# Mutating a nanobody against a DUF1573 domain-containing protein

The target is a DUF1573 domain-containing protein.

Target sequence: MKYFLAFIAVATFIGCDYADKTPPGTPLIPKEAFDSTKFTTIEWIDSTKDYGKITEGQKLDVSFRFKNTGDKPLIIRTVRPGCGCTAAEPPKEPVAPGGEGLIKASFNSQGREGHNSKDIYIEANTKGTQNHKVHFDVEVEKGK

Starting nanobody, numbered sequentially rather than by an antibody scheme: EVQLVESGGGLVQAGGSLRLSCVASGIGSSLYVMAWYRQPPGNERDWVATIFGSVLFYADSVKGRFTVSRDNAKNTLYLQMNSLEPEDTATYYCWDPLKRIWGQGTLVTVSS

A model of the two together, with the target as the first chain:
């Protein structure tokens, strides 16, 4: 059964077998795990993109590249789109020093005719700030 | 679909050791990102350790005493607990943050 109903609640206290105790978007690792000895540095290769025009009803795949410029594994802790029209998940693997990673998302254009300006919020184990934002624009035209 | 079952809890004297196991089963189960939490009696559930790929994370209170590991062939997550203290008394849970699934918990009691 799906059991996963109650929310808010969840009680951090209840270890029961019928409900997910954490809300959607729960981080892959807790904030406490990010102490300064685990921090690295990040360079965004692309952080703002314009996808031009698409026809309403299309799904748009968007991606943003980044590089781990430090000496520790880079972990994307959370990826939170600014609206429900966009779906994204954190990468499932740490990015090794010197490696590149990708934030992937999918934008559903159904019901979104007109200009769409969307943000995706990212939290990572990075020096300076742990909070990052990437942005895309797309013009959704009505199909015939 | 995916289920997590912990075992290995019990009563142990302070200074002793226990090894907890968490077996993952079901289609799509994976141990790539997994965590241990514990809930002391009358308290909230606290994070203990996380394994994420080859990277390990520990709460300050358990560093140097606890070790998280996994055996992919057995689809099992482990928590080796050494130098146990009465404050380690809790129900220990494994957690899959990608699927947002908890195990049922296993009780550890450390007597003085």
């Amino acid at each position: 059964m799906k059991y996963f109903l109650a929310f808010i609640a969840v009680a951090t206290f209840i270890g029961c077998d019928y409900a997910d105790k954490t809300p959607p978007g729960t981080p892959l690792i807790p904030k406490e795990a990010f102490d300064s000895t685990k921090f690295t540095t990040i360079e965004w290769i692309d952080s703002t993109k314009d996808y031009g025009k698409i026809t309403e009803g299309q799904k748009l795949d968007v991606s943003f590249r980044f590089k781990n410029t430090g000496d520790k594994p880079l972990i994307i802790r959370t990826v939170r789109p600014g609206c429900g029209c966009t779906a994204a998940e954190p990468p499932k693997e740490p990015v090794a020093p010197g490696g590149e990673g990708l934030i992937k998302a999918s934008f559903n254009s159904q019901g979104r005719e007109g200009h769409n300006s969307k943000d995706i919020y990212i939290e990572a184990n990075t020096k300076g700030t742990q909070n990052h934002k990437v942005h895309f624009d797309v013009e959704v035209e009505k199909g015939k | 679909e995916v289920q997590l079952v912990e075992s290995g809890g019990g009563l142990v004297q302070a200074g002793g050791s226990l090894r907890l196991s968490c077996v993952a089963s079901g289609i799509g189960s994976s141990l790539y990102v997994m965590a241990w939490y514990r809930q002391p009696p009358g308290n909230e559930r606290d994070w203990v350790a996380t394994i994420f790929g080859s990277v390990l994370f520990y709460a300050d209170s358990v560093k140097g005493r606890f070790t998280v590991s996994r055996d992919n062939a057995k689809n099992t997550l482990y928590l080796q607990m050494n130098s146990l203290e009465p404050e380690d008394t809790a129900t220990y849970y494994c957690w899959d943050p990608l699927k947002r699934i908890w195990g049922q918990g296993t009780l550890v009691t450390v007597s003085s």

Every structure and binding outcome described here is a computational prediction, not a measurement.

## Trial 1: F52→L and R100→Y

With F52→L in CDR2 and R100→Y in CDR3, the nanobody is predicted to bind far worse, so the starting sequence remains the working design. Its F52 lies against target L28, I75 and K92 through P94, while its R100 has no stable partner. The variant cannot be placed reliably on the target. Losing the broad aromatic ring is a plausible cause, but the two mutations are not separated.

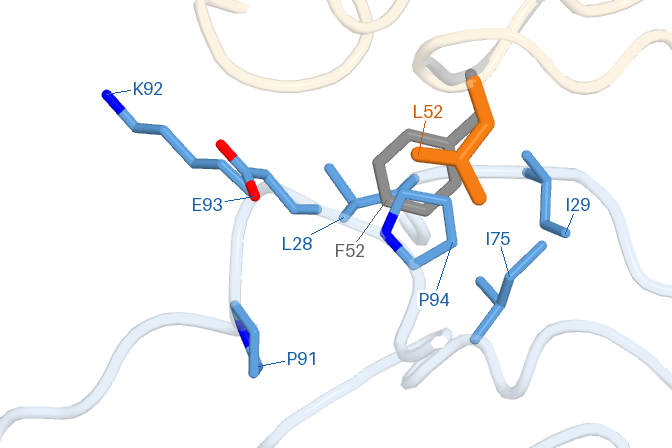
F52→L overlaid on the earlier pose near target L28, I75 and P94, with the old side chain gray, the new one orange and target residues blue. Here and below, any dashes link polar atoms that lie close in one sampled model; some don't hold up in repeat predictions, and the text doesn't count them.

## Trial 2: F57→Y

F57→Y in CDR2 makes predicted binding far worse and is dropped. The phenylalanine rests against target I29, A33, K38 and I75. Tyrosine adds only a hydroxyl, which may be hard to accommodate in this particular design, but no dependable pose emerges to show why.

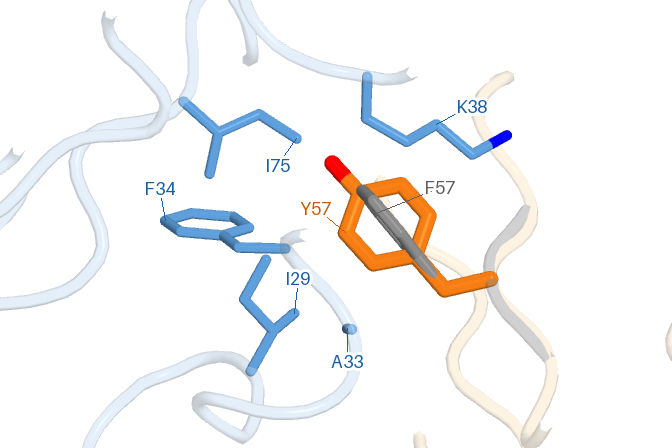
F57→Y overlaid on the earlier pose, beside target I29, A33, K38 and I75.

## Trial 3: F52→D and F57→V

The CDR2 pair F52→D and F57→V is predicted to bind far worse and is discarded. Both original rings touch target I75 and nearby hydrophobic residues. A charge at one site and a smaller side chain at the other probably cover that surface poorly, though the variant's placement is uncertain.

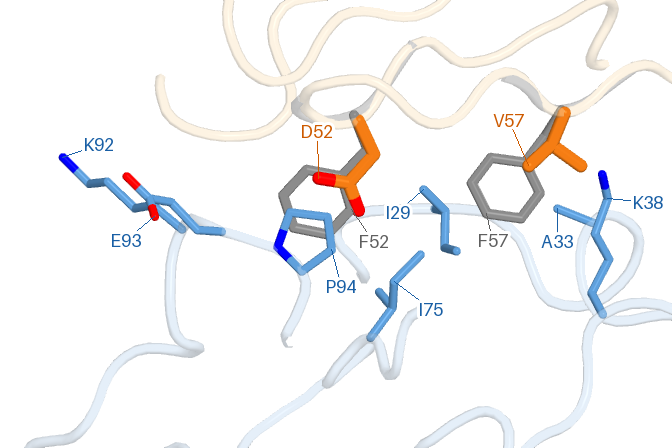
F52→D and F57→V overlaid on the earlier pose, near target I29, I75 and P94.

## Trial 4: Y32→M and V55→P

Combining Y32→M in CDR1 with V55→P in CDR2 gives far worse predicted binding, and neither is kept. Nanobody Y32 lies along target K92, E93 and P94, while nanobody V55 meets target P73 and P94. Proline could distort CDR2, but with paired mutations and no trustworthy pose, the cause stays open.

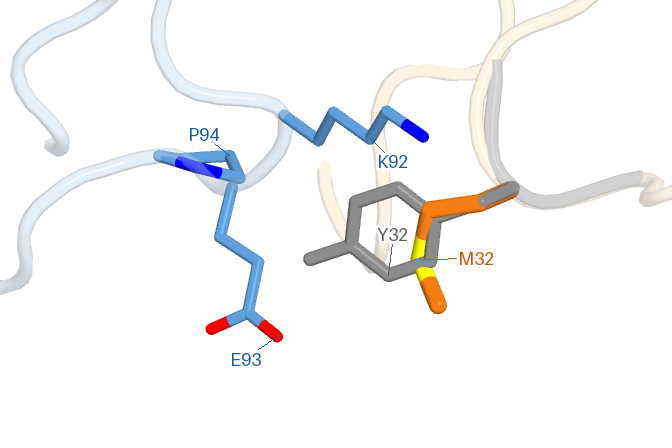
Y32→M overlaid on the earlier pose, beside target K92, E93 and P94.

## Trial 5: V55→K

V55→K is predicted to bind far worse, so valine stays. That compact, nonpolar side chain suits the rings of target P73 and P94. A long, charged lysine presumably fits them less well, although the prediction settles on no clear arrangement.

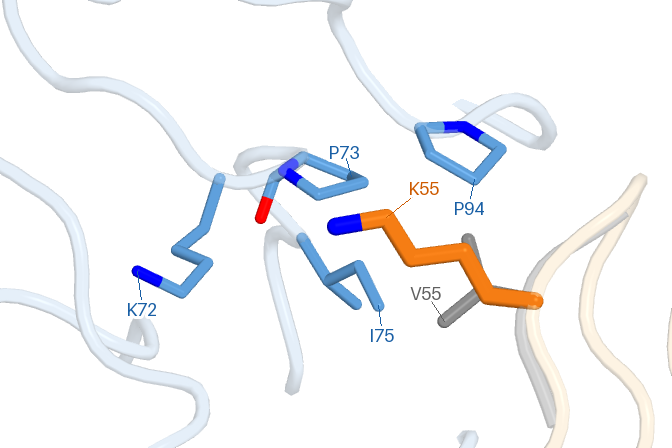
V55→K overlaid on the earlier pose, near target K72, P73 and P94.

## Trial 6: A35→H and R100→Y

With A35→H in CDR1 and R100→Y in CDR3, the nanobody is predicted to bind better and becomes the working design. Neither old residue engages the target consistently. Now H35 hydrogen-bonds to the backbone of target L28 and touches I29, while Y100 lies against target T22, P23 and T26. The pose shifts, and the backbone of nanobody L98 gains a hydrogen bond to target T22.

Histidine offers a polar group that alanine lacks, and tyrosine's flat ring suits a proline-rich loop. Either or both may account for the gain.

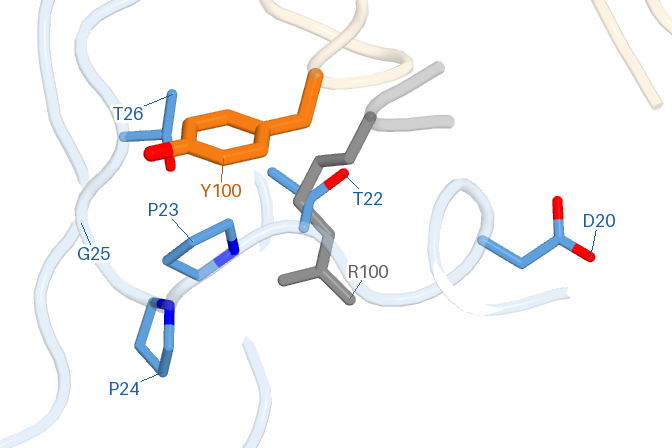
R100→Y beside target T22, P23 and T26.

## Trial 7: F52→A

Predicted binding is far worse after F52→A, which is not kept. Alanine removes the ring that spans target L28, I75 and K92 through P94, and the complex loses its well-defined pose. Because this mutation comes alone, it suggests that hydrophobic bulk at position 52 is central to the interface.

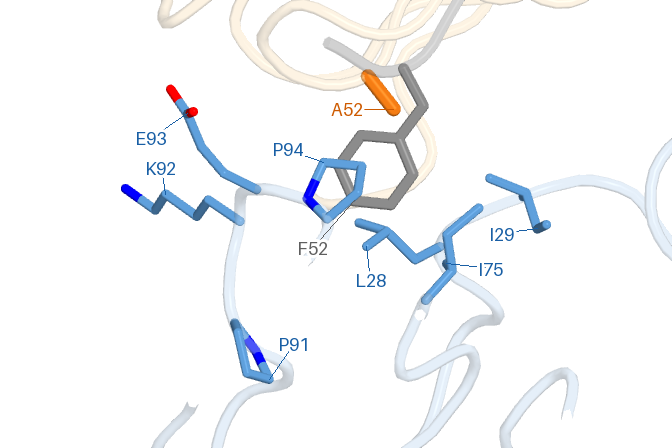
F52→A among target L28, I75, K92, E93 and P94.

## Trial 8: T50→A and Y100→F

T50→A in CDR2 together with Y100→F is predicted to bind far worse, and both are dropped. Nanobody T50 only grazes target I29 and P30, and alanine still brushes I29. At position 100, phenylalanine keeps target P23 but loses T22 and T26. Elsewhere, nanobody framework residue W47 loses target E32, while F52 and F57 gain target I29 and F34, respectively. The tyrosine hydroxyl may suit the polar threonines, but T50→A could also contribute.

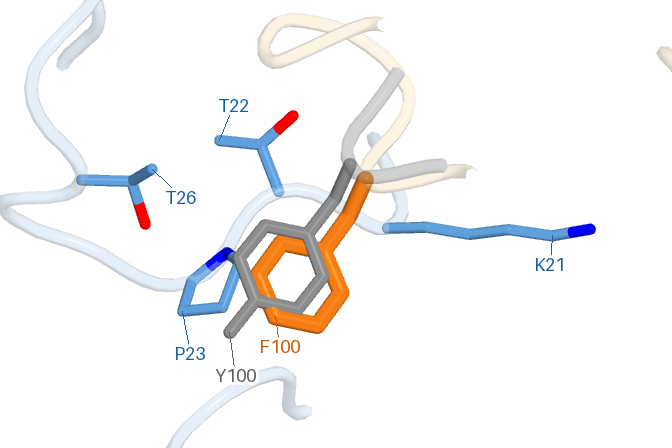
Y100→F beside target T22, P23 and T26.

## Trial 9: V33→P

V33→P in CDR1 leaves predicted binding about the same, and the working design is unchanged. Both residues touch target L28, so either small nonpolar side chain seems adequate. Nanobody V55 loses contact with target P94 at no evident cost.

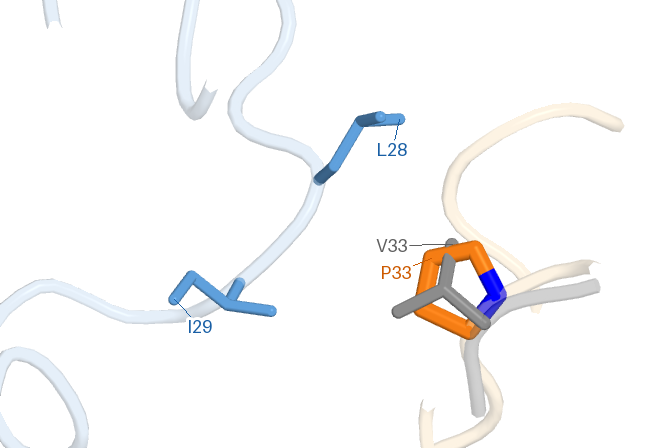
V33→P next to target L28 and I29.

## Trial 10: Y32→F and F52→L

The variant carrying Y32→F and F52→L is predicted to bind about as well as the working design and is not adopted. Position 32 extends its reach from target K92 to E93 and P94. Leucine at 52 keeps target L28, I75 and P94 but gives up K92 and E93. Nanobody P97 and Y100 also lose target L28 and T22, respectively.

Leucine is thus tolerated here, unlike in trial 1. Perhaps F32 covers the vacated surface, or H35 supplies support that was missing then.

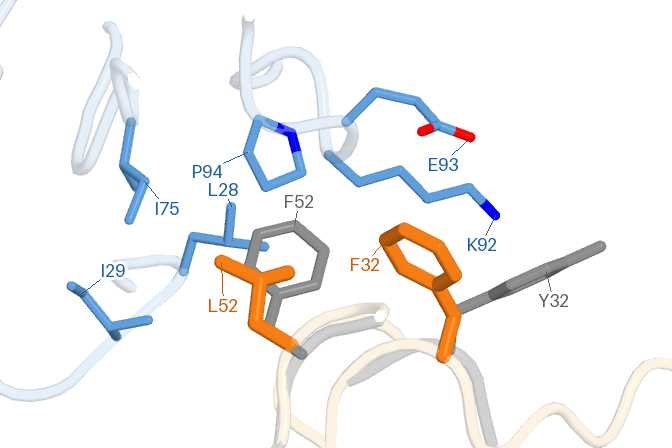
F52→L and Y32→F near target L28, I75 and K92 through P94, with the old nanobody overlaid on the new pose.

## Trial 11: T50→Y

T50→Y worsens predicted binding and is set aside. Where threonine skims target I29 and P30, tyrosine presses against I29 and A33. However, nanobody F57 loses target I29 and I75, and Y100 loses target T22. The larger residue appears to compete with its neighbour for the same surface.

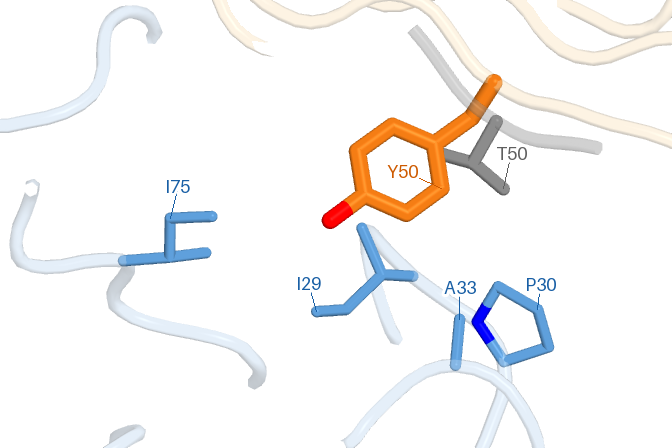
T50→Y near target I29, P30, A33 and I75.

## Trial 12: L98→D

With L98→D in CDR3, the nanobody is predicted to bind far worse, so leucine stays. Aspartate forms a salt bridge with target K92 but loses the contact with target L28 and the backbone hydrogen bond to T22. The pose moves: nanobody F52 trades target L28 for I29, Y100 leaves target T22 and P23, and W95 picks up target T26. The charge pair apparently cannot repay the lost packing.

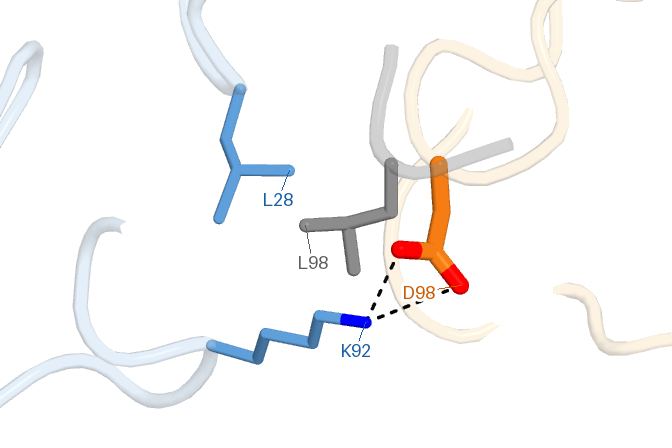
L98→D beside target L28 and K92.

## Trial 13: V33→P and F57→Y

Together, V33→P and F57→Y give better predicted binding, and both enter the working design. Proline preserves the contact with target L28. Tyrosine keeps target A33, K38 and I75 while losing I29, so the contacts do not explain the gain.

Since V33→P alone changes little in trial 9, the tyrosine seems to help in its company. Yet F57→Y is strongly unfavourable in trial 2, which suggests that its value depends on the rest of the nanobody.

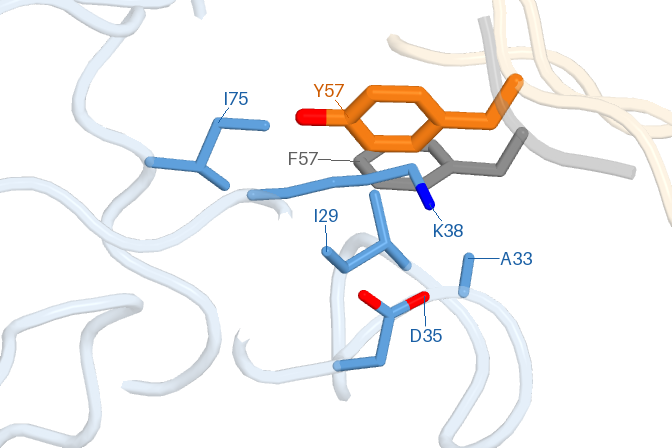
F57→Y among target I29, A33, D35, K38 and I75.

## Trial 14: L31→M

Predicted binding is essentially unchanged by L31→M in CDR1, which is not carried forward. Leucine touches target E93, whereas methionine finds no lasting partner. That contact probably contributes little.

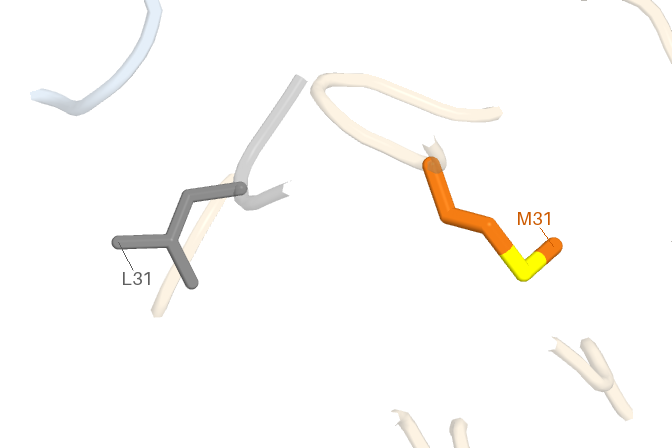
L31→M with the old nanobody overlaid on the new pose and no target residue close enough to draw.

## Trial 15: Y32→G

The Y32→G variant is predicted to bind better and becomes the working design. Tyrosine leans on target K92, which glycine hardly reaches. Reduced contact does not itself explain the improvement, though glycine's small size and flexible backbone might let CDR1 settle more comfortably.

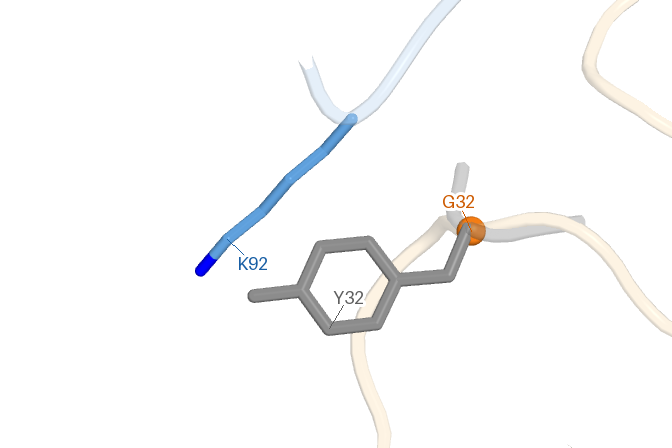
Y32→G beside target K92, with the old nanobody overlaid on the new pose.

## Trial 16: G32→N and Y57→F

Pairing G32→N with Y57→F makes predicted binding worse, and neither is retained. Asparagine hydrogen-bonds to target E93 and the K92 backbone, while phenylalanine keeps target A33, K38 and I75. Nanobody H35 and F52 even gain target P30 and I29, respectively. These additions leave the decline unexplained. It may reflect the loss of glycine's flexibility, tyrosine's hydroxyl or both.

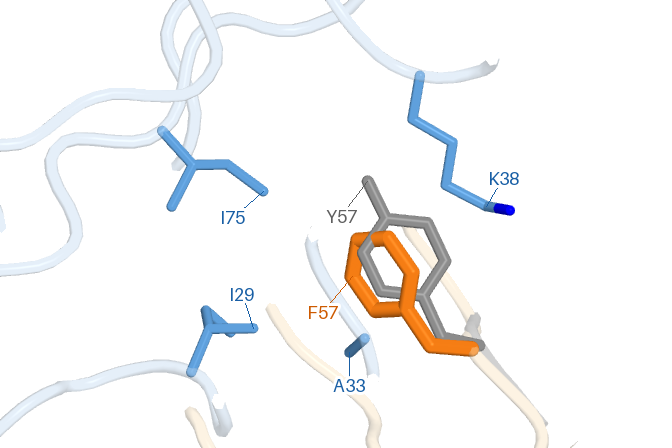
Y57→F near target I29, A33, K38 and I75.

## Trial 17: L98→F

L98→F makes little difference to predicted binding, so the working design keeps leucine. Phenylalanine preserves the backbone hydrogen bond to target T22 and the packing against L28 and K92, and also reaches E89 and P90. Nanobody F52 gains target I29. Read alongside trial 12, this suggests that staying hydrophobic beside target L28 matters more than covering extra surface.

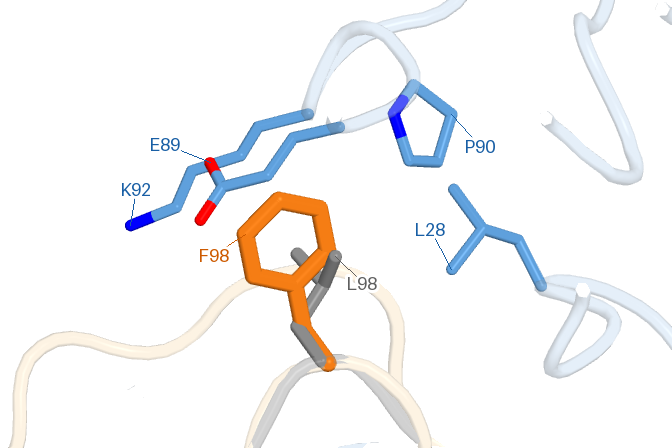
L98→F among target L28, E89, P90 and K92.

## Trial 18: H35→Y and L98→Y

With H35→Y and L98→Y, the nanobody is predicted to bind far worse, and both are discarded. H35 hydrogen-bonds to the backbone of target L28, and L98 nestles against that same residue. The bulkier tyrosines may disrupt this arrangement, but there is no reliable pose, and neither mutation is tested alone.

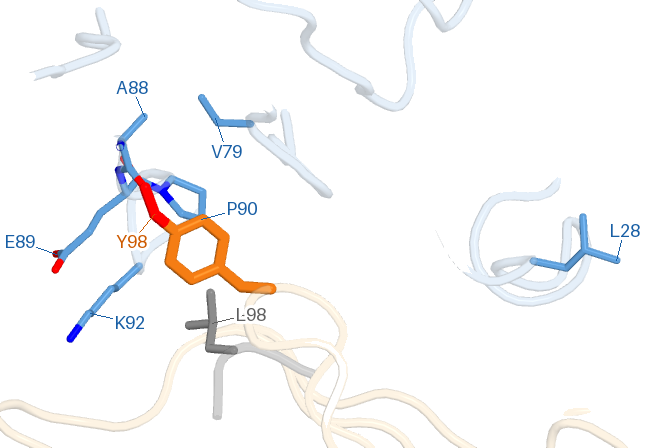
L98→Y near target L28, E89, P90 and K92.

## The final design

The best design comes from trial 15 and carries Y32→G, V33→P, A35→H, F57→Y and R100→Y. It is predicted to bind far better than the starting nanobody, with a confidently modelled interface.

Final sequence: EVQLVESGGGLVQAGGSLRLSCVASGIGSSLGPMHWYRQPPGNERDWVATIFGSVLYYADSVKGRFTVSRDNAKNTLYLQMNSLEPEDTATYYCWDPLKYIWGQGTLVTVSS

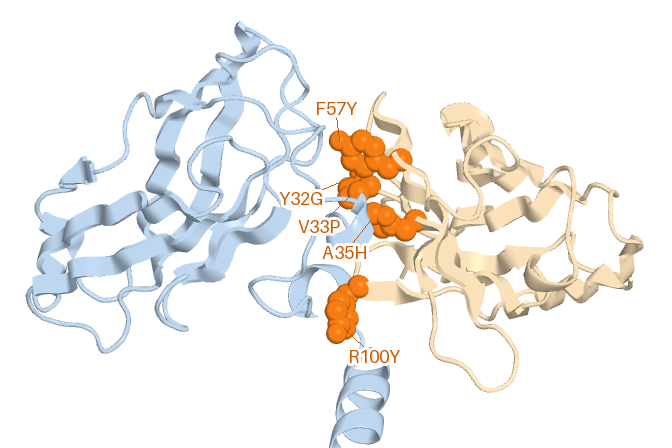
The final complex, with the target pale blue, the nanobody pale orange and side chains that differ from the start as orange spheres.

## What this target wants from a binder

The predictions favour hydrophobic cover over target L28, I75 and P94. Nanobody F52 spans this patch, compact V55 meets target P73 and P94, and nonpolar P33, P97 and L98 gather around target L28. Phenylalanine is tolerated at 98, and leucine at 52 in one background.

Around that patch, the predictions favour rings with polar groups. Nanobody H35 and Y100, introduced together, engage the target loop from T22 to I29. Framework W47 covers target P30, E32 and A33, while Y57 meets target A33, K38 and I75, although tyrosine is preferred there only in the later designs. At nanobody position 32, glycine is favoured over tyrosine in the final background.

The predictions argue against alanine at 52, lysine at 55, aspartate at 98 and a bulky tyrosine at 50. They also disfavour the pairs T50→A with Y100→F and H35→Y with L98→Y. A new salt bridge or hydrogen bond does not guarantee better predicted binding, particularly when it costs existing hydrophobic packing.